The target is an ArpU family phage transcriptional regulator from Terribacillus.

Target sequence: MLEYISKADRKIVRKSVEDLFERYRMAKFLGKAEEEFKPLIDAIYRLPEVEKKLVVAKYLSNESEYLADYQVYSYHFDPPISQVTYTKIRDRAFLKLALIFNLCPELDLLGEKGNV

Starting nanobody, numbered sequentially along its chain: QVKLEESGGGLVQAGRSLRLSCAASEHLPFFYSMGWFRQAPGKERESVAVIETLGGSASYADSVKGRFTISRDNAKKTLYLQMNSLKPEDTAVYYCAARYSKYGRFTSWGQGTQVTVSS

In silico complex, binder last:
Amino acid sequence: MLEYISKADRKIVRKSVEDLFERYRMAKFLGKAEEEFKPLIDAIYRLPEVEKKLVVAKYLSNESEYLADYQVYSYHFDPPISQVTYTKIRDRAFLKLALIFNLCPELDLLGEKGNV
Amino acid sequence: QVKLEESGGGLVQAGRSLRLSCAASEHLPFFYSMGWFRQAPGKERESVAVIETLGGSASYADSVKGRFTISRDNAKKTLYLQMNSLKPEDTAVYYCAARYSKYGRFTSWGQGTQVTVSS
């Protein structure tokens, strides 16, 4: 899945999804997330369990900016997972979220155009 | 694909006001920023006003500062441009546009609405 997406494009996807989560956390602090971000929450809860666990632990809390990645892969997984495995899980979740919400419309994340 | 639809354009005398609206098919906080652009005949499309979703920070072209105000209503999924003290030089097709991230360009565009300012 991720192998055909360039390193530069994966970085754009990651930053775009992280920016979306920042907007979500602001909406949550303001008490508006359930109204404005319901589709995001619904999509997160359709993710495979390991992807959902990562996203919920790292990105949905207002404390997310103070929580390091190693704290998630060392303490929110039992047994702990490697940094490489953590990165793979995150990138897979983020690709799905970017596709669902069209966060990167100029990127061909499904490979529908790039093979011509 | 998000759809953006502008309304509120028309013919107006110089010195008068218009308010443009842009209805979006998606909740506005999903966009990193939204804006109004315009294109006069024979000219390149130019940025008029841009508003960021977080904090509501807005920027304006020098030619419209103090006269135009960008705003949004998240509940109605609508972006606005209040255009006061209109000048003939403001005559253009006005486009609503959205950008999904600060690392990309504006890629979602409305069809445009004509604003014509007569002397």
């Amino acid at each position: 899945m991720l192998e055909y997406i360039s390193k530069a494009d994966r970085k754009i996807v990651r930053k775009s999804v992280e920016d979306l989560f920042e907007r979500y956390r602001m909406a949550k602090f303001l008490g508006k997330a359930e109204e404005e971000f319901k589709p995001l929450i619904d999509a997160i809860y359709r993710l495979p369990e390991v992807e959902k666990k990562l996203v919920v632990a790292k990105y949905l809390s207002n404390e997310s900016e103070y929580l390091a990645d190693y704290q998630v892969y060392s303490y929110h997984f039992d047994p702990p997972i490697s940094q490489v495995t953590y990165t793979k899980i995150r990138d897979r979740a983020f690709l799905k979220l970017a596709l669902i919400f069209n966060l990167c419309p100029e990127l061909d994340l499904l490979g529908e155009k790039g093979n011509v | 694909q998000v759809k953006l639809e502008e309304s509120g354009g028309g013919l107006v005398q110089a010195g008068r006001s218009l308010r443009l609206s842009c209805a979006a098919s998606e909740h506005l906080p999903f966009f990193y920023s939204m804006g109004w652009f315009r294109q006069a005949p024979g000219k390149e499309r130019e940025s008029v006003a841009v508003i960021e979703t977080l904090g509501g920070s807005a920027s304006y072209a020098d030619s419209v500062k103090g006269r135009f105000t960008i705003s949004r209503d998240n509940a109605k999924k609508t972006l606005y441009l209040q255009m006061n003290s209109l000048k003939p030089e403001d005559t253009a097709v006005y486009y609503c546009a959205a950008r999904y991230s600060k690392y990309g360009r504006f890629t979602s565009w409305g069809q445009g609405t004509q604003v014509t300012v007569s002397s």

All structures and outcomes here were computed rather than measured, and real binding may differ.

## Trial 1: Y103E

The binder's Y103, in CDR3, rested against the target's K15 and was changed to glutamate. By prediction, the Y103E mutant should bind far less avidly than its parent, the starting design. No reliable pose emerged, and the change was dropped. Losing the ring while bringing a negative charge near the target's D19 may have outweighed any attraction to the lysine.

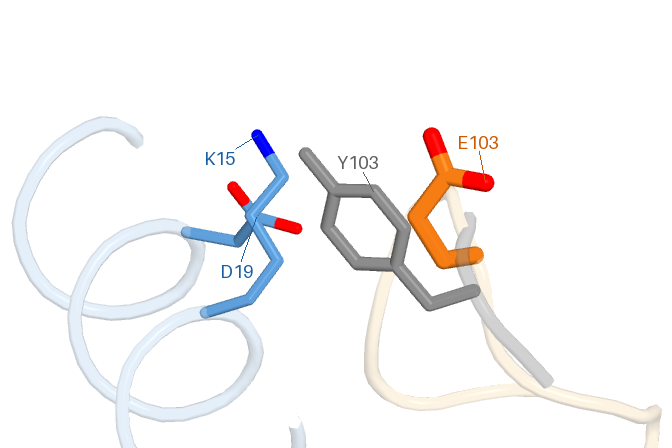
Y103E is shown with the old side chain in gray, the new one in orange, and target residues K15 and D19 in blue. Throughout, dashed lines are the polar contacts of just the one model drawn; the text follows the consensus of the predictions, so the two can differ.

## Trial 2: F31I

In CDR1, F31 only grazed the target's R23 and was replaced by isoleucine. It seemed that F31I left predicted affinity lower, so the parent stayed. The variant could not be placed with confidence, leaving no contacts to explain the result. Possibly a side chain branching right beside the backbone suited this loop poorly.

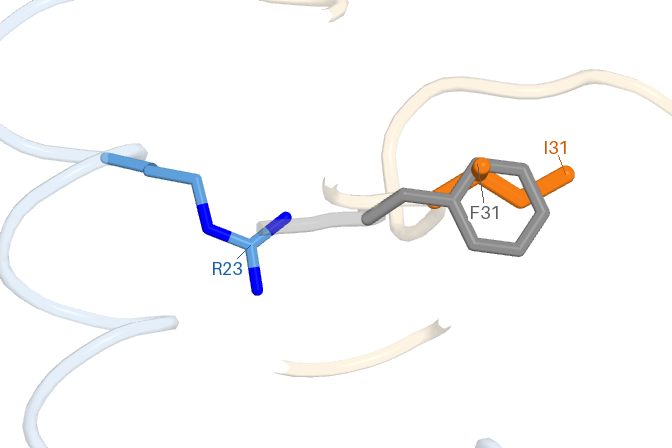
F31I is shown beside the target's R23.

## Trial 3: F31L

The same F31, with its faint touch on the target's R23, was next changed to leucine. Under F31L, predicted affinity went up, and this variant became the parent. L31 made a backbone hydrogen bond to that arginine. Leucine is smaller than phenylalanine and branches farther out than isoleucine, which may have let the backbone settle into position.

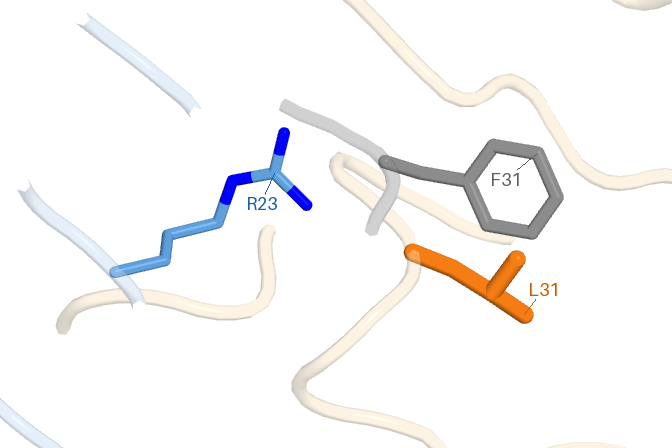
F31L is shown beside the target's R23.

## Trial 4: L54M

Methionine replaced L54 of CDR2, which lay against E22, R23 and M26 on a target helix. In silico, the variant's affinity was on par with the parent's, and leucine stayed. M54 still touched the target's R23 and M26 but not E22, suggesting that a flexible nonpolar chain could do much the same job.

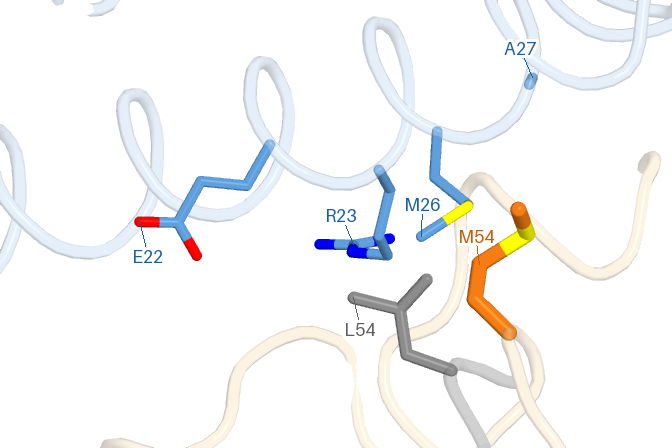
L54M is shown with target residues E22, R23, M26 and A27.

## Trial 5: L54V

The binder's L54, still against the target's E22, R23 and M26, was shortened to valine. According to the model, the L54V mutant should bind more avidly than the parent, and it was carried forward.

V54 met the target's R23, M26, A27 and F37. Elsewhere, binder N74 gained a hydrogen bond to target E36, while binder K102 reached target D19 and formed a salt bridge with target E22. Binder Y32 let go of target D19. The compact valine probably let the nanobody reseat itself, spreading the benefit beyond CDR2.

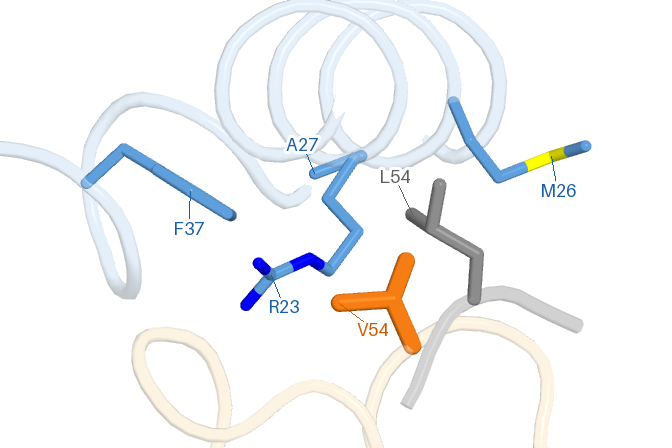
L54V is shown with target residues R23, M26, A27 and F37, the old binder laid onto the new pose.

## Trial 6: Y100W

Y100 in CDR3 lay along the target's loop residues N102, L103 and P105 and had a backbone hydrogen bond to target R23. It was enlarged to tryptophan. Y100W appeared to leave modelled affinity far lower and was discarded. W100 kept those contacts and added target F101, but binder F30 lost touch with target L20. The larger ring may have crowded CDR1, though the contacts hardly explain so large a drop.

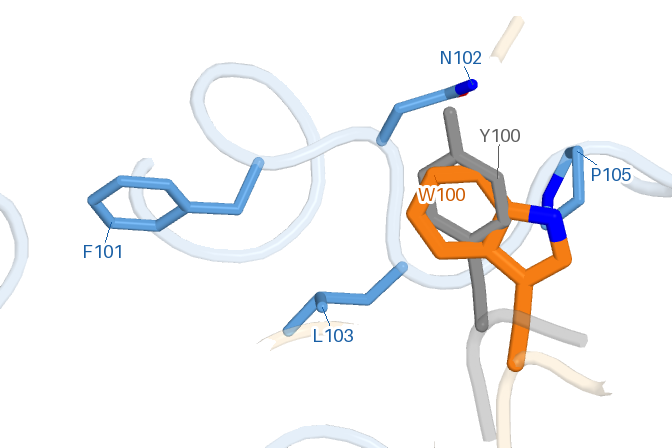
Y100W is shown with target residues F101, N102, L103 and P105.

## Trial 7: F30L

Leucine replaced F30 of CDR1, which sat among the target's nonpolar L20, F37, P39, L40 and F101. Under F30L, computed affinity rose, giving a new parent.

L30 retained only the target's F37 and P39 but added a backbone hydrogen bond to its R23. Binder H27 and S101 gained packing against target E36 and S16, respectively, while binder V54 lost target F37 and binder N74 lost its bond to target E36. A smaller nonpolar residue perhaps allowed the surrounding loops a better fit, even though it touched less itself.

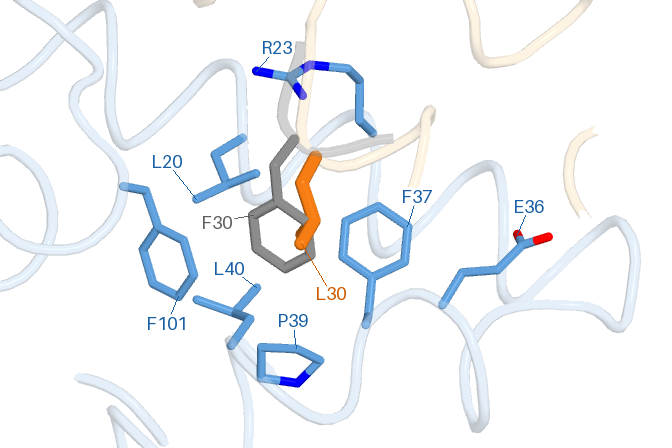
F30L is shown with target residues including L20, R23, F37, P39 and F101.

## Trial 8: V54P

The binder's V54, touching the target's R23, M26 and A27, became proline. In silico, affinity declined steeply relative to the parent, so valine remained. P54 reached only the arginine, and contacts shifted in all the binding loops, with binder T107, for example, leaving target E106. Proline restricts the backbone and lacks an amide hydrogen, so it probably distorted CDR2.

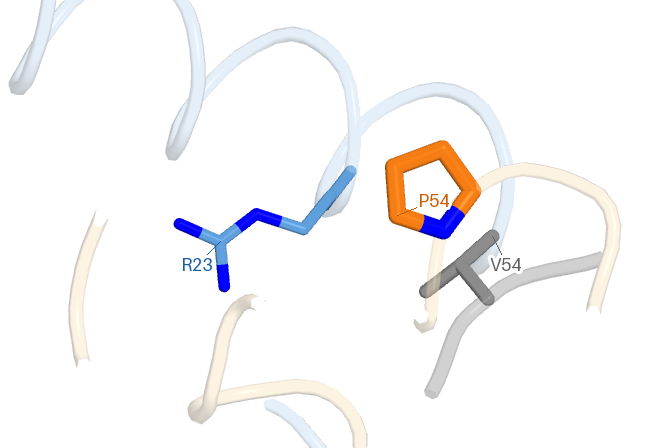
V54P is shown with the target's R23, the old binder laid onto the new pose.

## Trial 9: Y100I

Isoleucine replaced the binder's Y100, which now leaned on the target's N102 and L103 and kept its backbone bond to target R23. The Y100I mutant was expected to bind less avidly than the parent and was set aside. I100 kept that bond and target L103 but traded target N102 for P105. Among other shifts, binder S101 lost its hydrogen bond to target S16. A flat tyrosine ring may position CDR3 better than a short, branched chain.

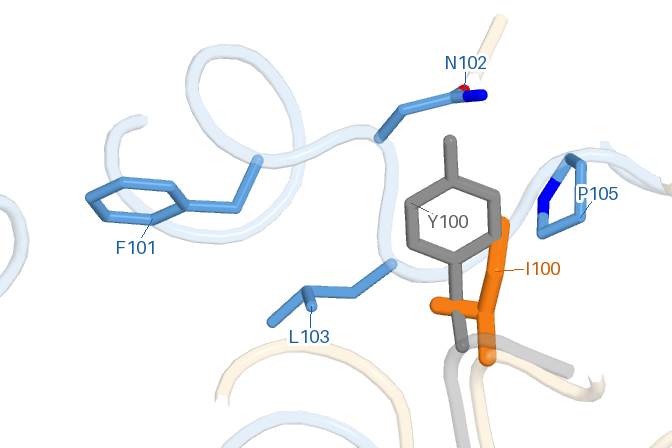
Y100I is shown with target residues F101, N102, L103 and P105.

## Trial 10: P29Y

P29 in CDR1, nestled against the target's E36 and F37 with a backbone hydrogen bond to its R23, was changed to tyrosine. P29Y seemed to leave predicted affinity much lower and was not kept. Y29 preserved those contacts and reached target L20, but binder H27 lost target E36 and P39, and binder L30 lost target F37. Added bulk, or the loss of proline's rigidity, likely displaced these neighbors.

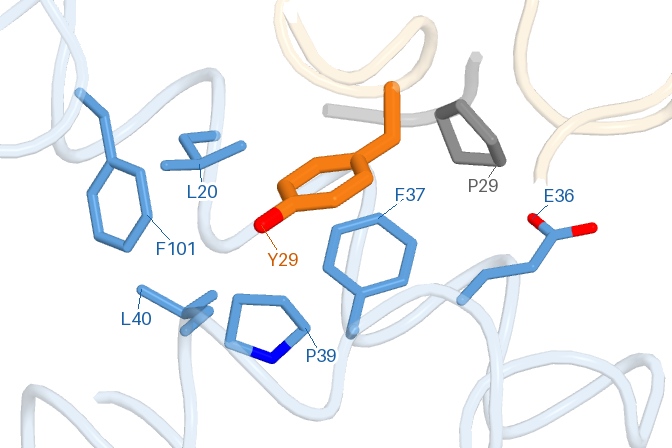
P29Y is shown with target residues including L20, E36, F37 and P39.

## Trial 11: Y32H

Histidine replaced Y32 of CDR1, which lay against the target's R23. Under Y32H, predicted affinity held steady, and the parent was retained. H32 touched the same arginine, so a smaller ring apparently sufficed.

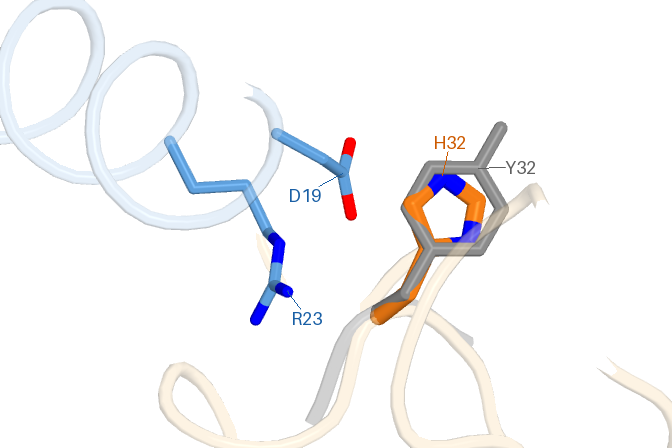
Y32H is shown with target residues D19 and R23.

## Trial 12: K102F

K102 in CDR3, which touched the target's D19 and formed a salt bridge with its E22, became phenylalanine. In silico, affinity fell below the parent's, and lysine stayed. F102 merely brushed target D19, which binder Y32 now also contacted. The likely cost was the salt bridge, since an uncharged ring cannot complement an acidic patch.

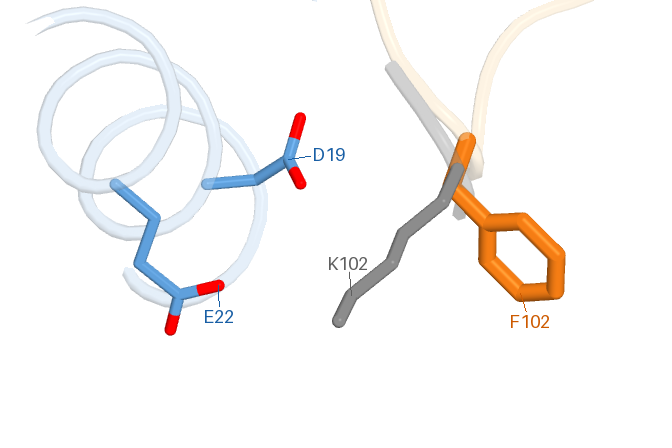
K102F is shown with target residues D19 and E22.

## Trial 13: Y32Q

The binder's Y32, resting on the target's R23, was this time changed to glutamine. By prediction, the Y32Q mutant should bind about as well as the parent, which remained in place. Q32 maintained the arginine contact, suggesting that the position needed no aromatic ring at all.

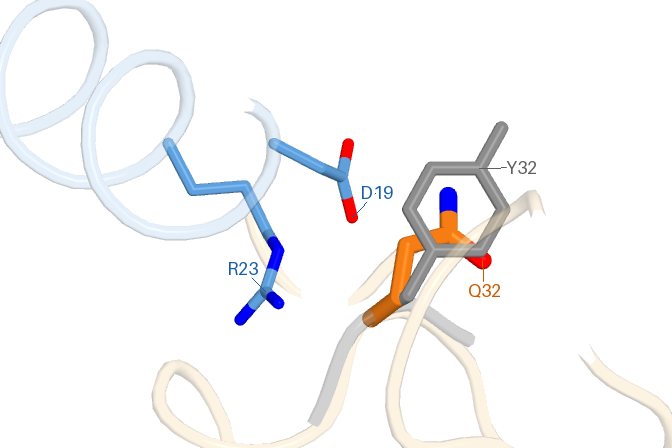
Y32Q is shown with target residues D19 and R23.

## Trial 14: L30Q

Glutamine replaced the binder's L30, which touched the target's F37 and P39 and had a backbone bond to its R23. L30Q appeared to leave computed affinity far lower and was rejected. Q30 kept the bond but exchanged the target's F37 and P39 for F101, and binder H27 lost target E36. Placing a polar amide in this nonpolar patch probably meant shedding water with little in return.

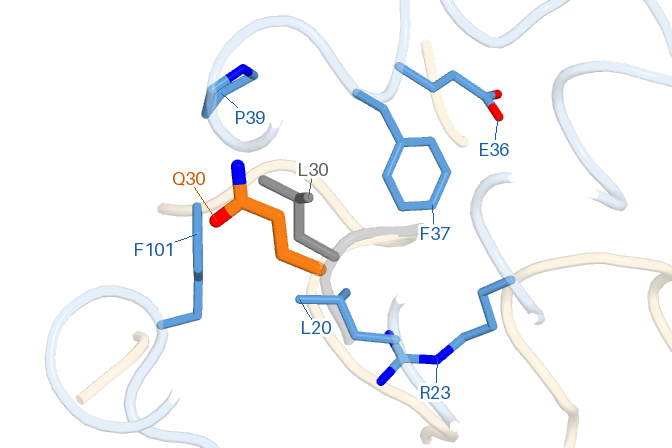
L30Q is shown with target residues including R23, F37, P39 and F101.

## Trial 15: G104M

G104 in CDR3 scarcely reached the target's E106 and was changed to methionine. Under G104M, modelled affinity stayed about level, so the change was not adopted. M104 stretched across the target's C104, P105, E106 and L107, and binder Y103 gained contact with target S16. The cost of immobilizing a flexible side chain may have cancelled the extra packing.

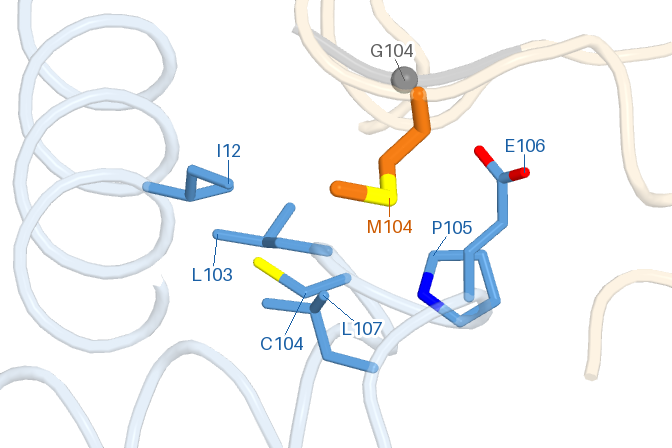
G104M is shown with target residues including C104, P105, E106 and L107.

## Trial 16: Y103G

The binder's Y103, lying against the target's K15, was reduced to glycine. In silico, affinity declined relative to the parent, and tyrosine was kept. G103 made no lasting contact. Although binder N74 engaged target E36, the backbone bonds linking binder Y100 to target R23 and binder R105 to target E106 disappeared. The tyrosine may therefore both cover the lysine and steady CDR3.

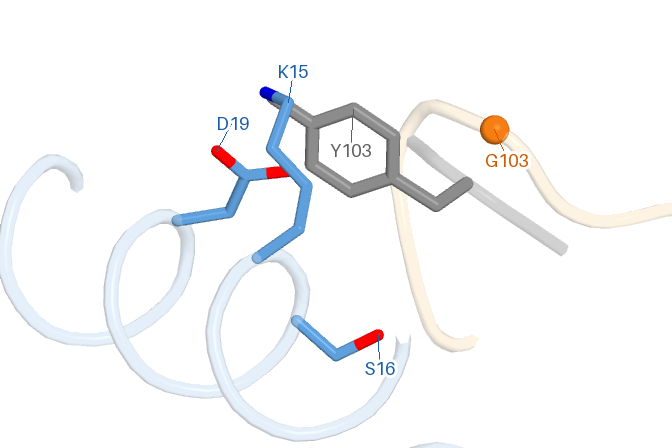
Y103G is shown with target residues K15, S16 and D19.

## The final design

The best design carried F30L, F31L and L54V. It was predicted to bind far better than the start, with moderate confidence in the modelled interface.

Final sequence: QVKLEESGGGLVQAGRSLRLSCAASEHLPLLYSMGWFRQAPGKERESVAVIETVGGSASYADSVKGRFTISRDNAKKTLYLQMNSLKPEDTAVYYCAARYSKYGRFTSWGQGTQVTVSS

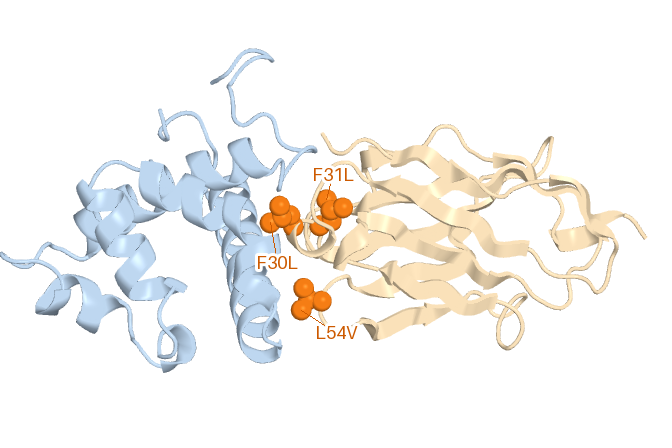
The whole final complex is shown with the target in pale blue, the binder in pale orange, and side chains that differ from the start as orange spheres.

## What this target wants

The predictions favored a binder that surrounded the target's R23, with backbone hydrogen bonds at binder positions 29, 30 and 100 and modest nonpolar side chains nearby. In CDR1, that meant proline at 29 and leucine at 30 against the target's F37 region, with leucine at 31. In CDR2, it meant valine at 54 against the target's M26 and A27.

In CDR3, they favored tyrosine at 100 on the target's N102 and L103, lysine at 102 facing the target's D19 and E22, and tyrosine at 103 on the target's K15. Binder S101 bonded to target S16 and binder R105 paired with target E106, though neither was varied. Binder positions 32 and 104 tolerated the changes tried without benefit.

The predictions argued against bulkier rings at binder positions 29 and 100, a polar residue at 30, isoleucine at 31 or 100, proline at 54, loss of the charge at 102, and glutamate or glycine at 103. A side chain's fit with its neighbors appeared to matter more than how much of the target it touched.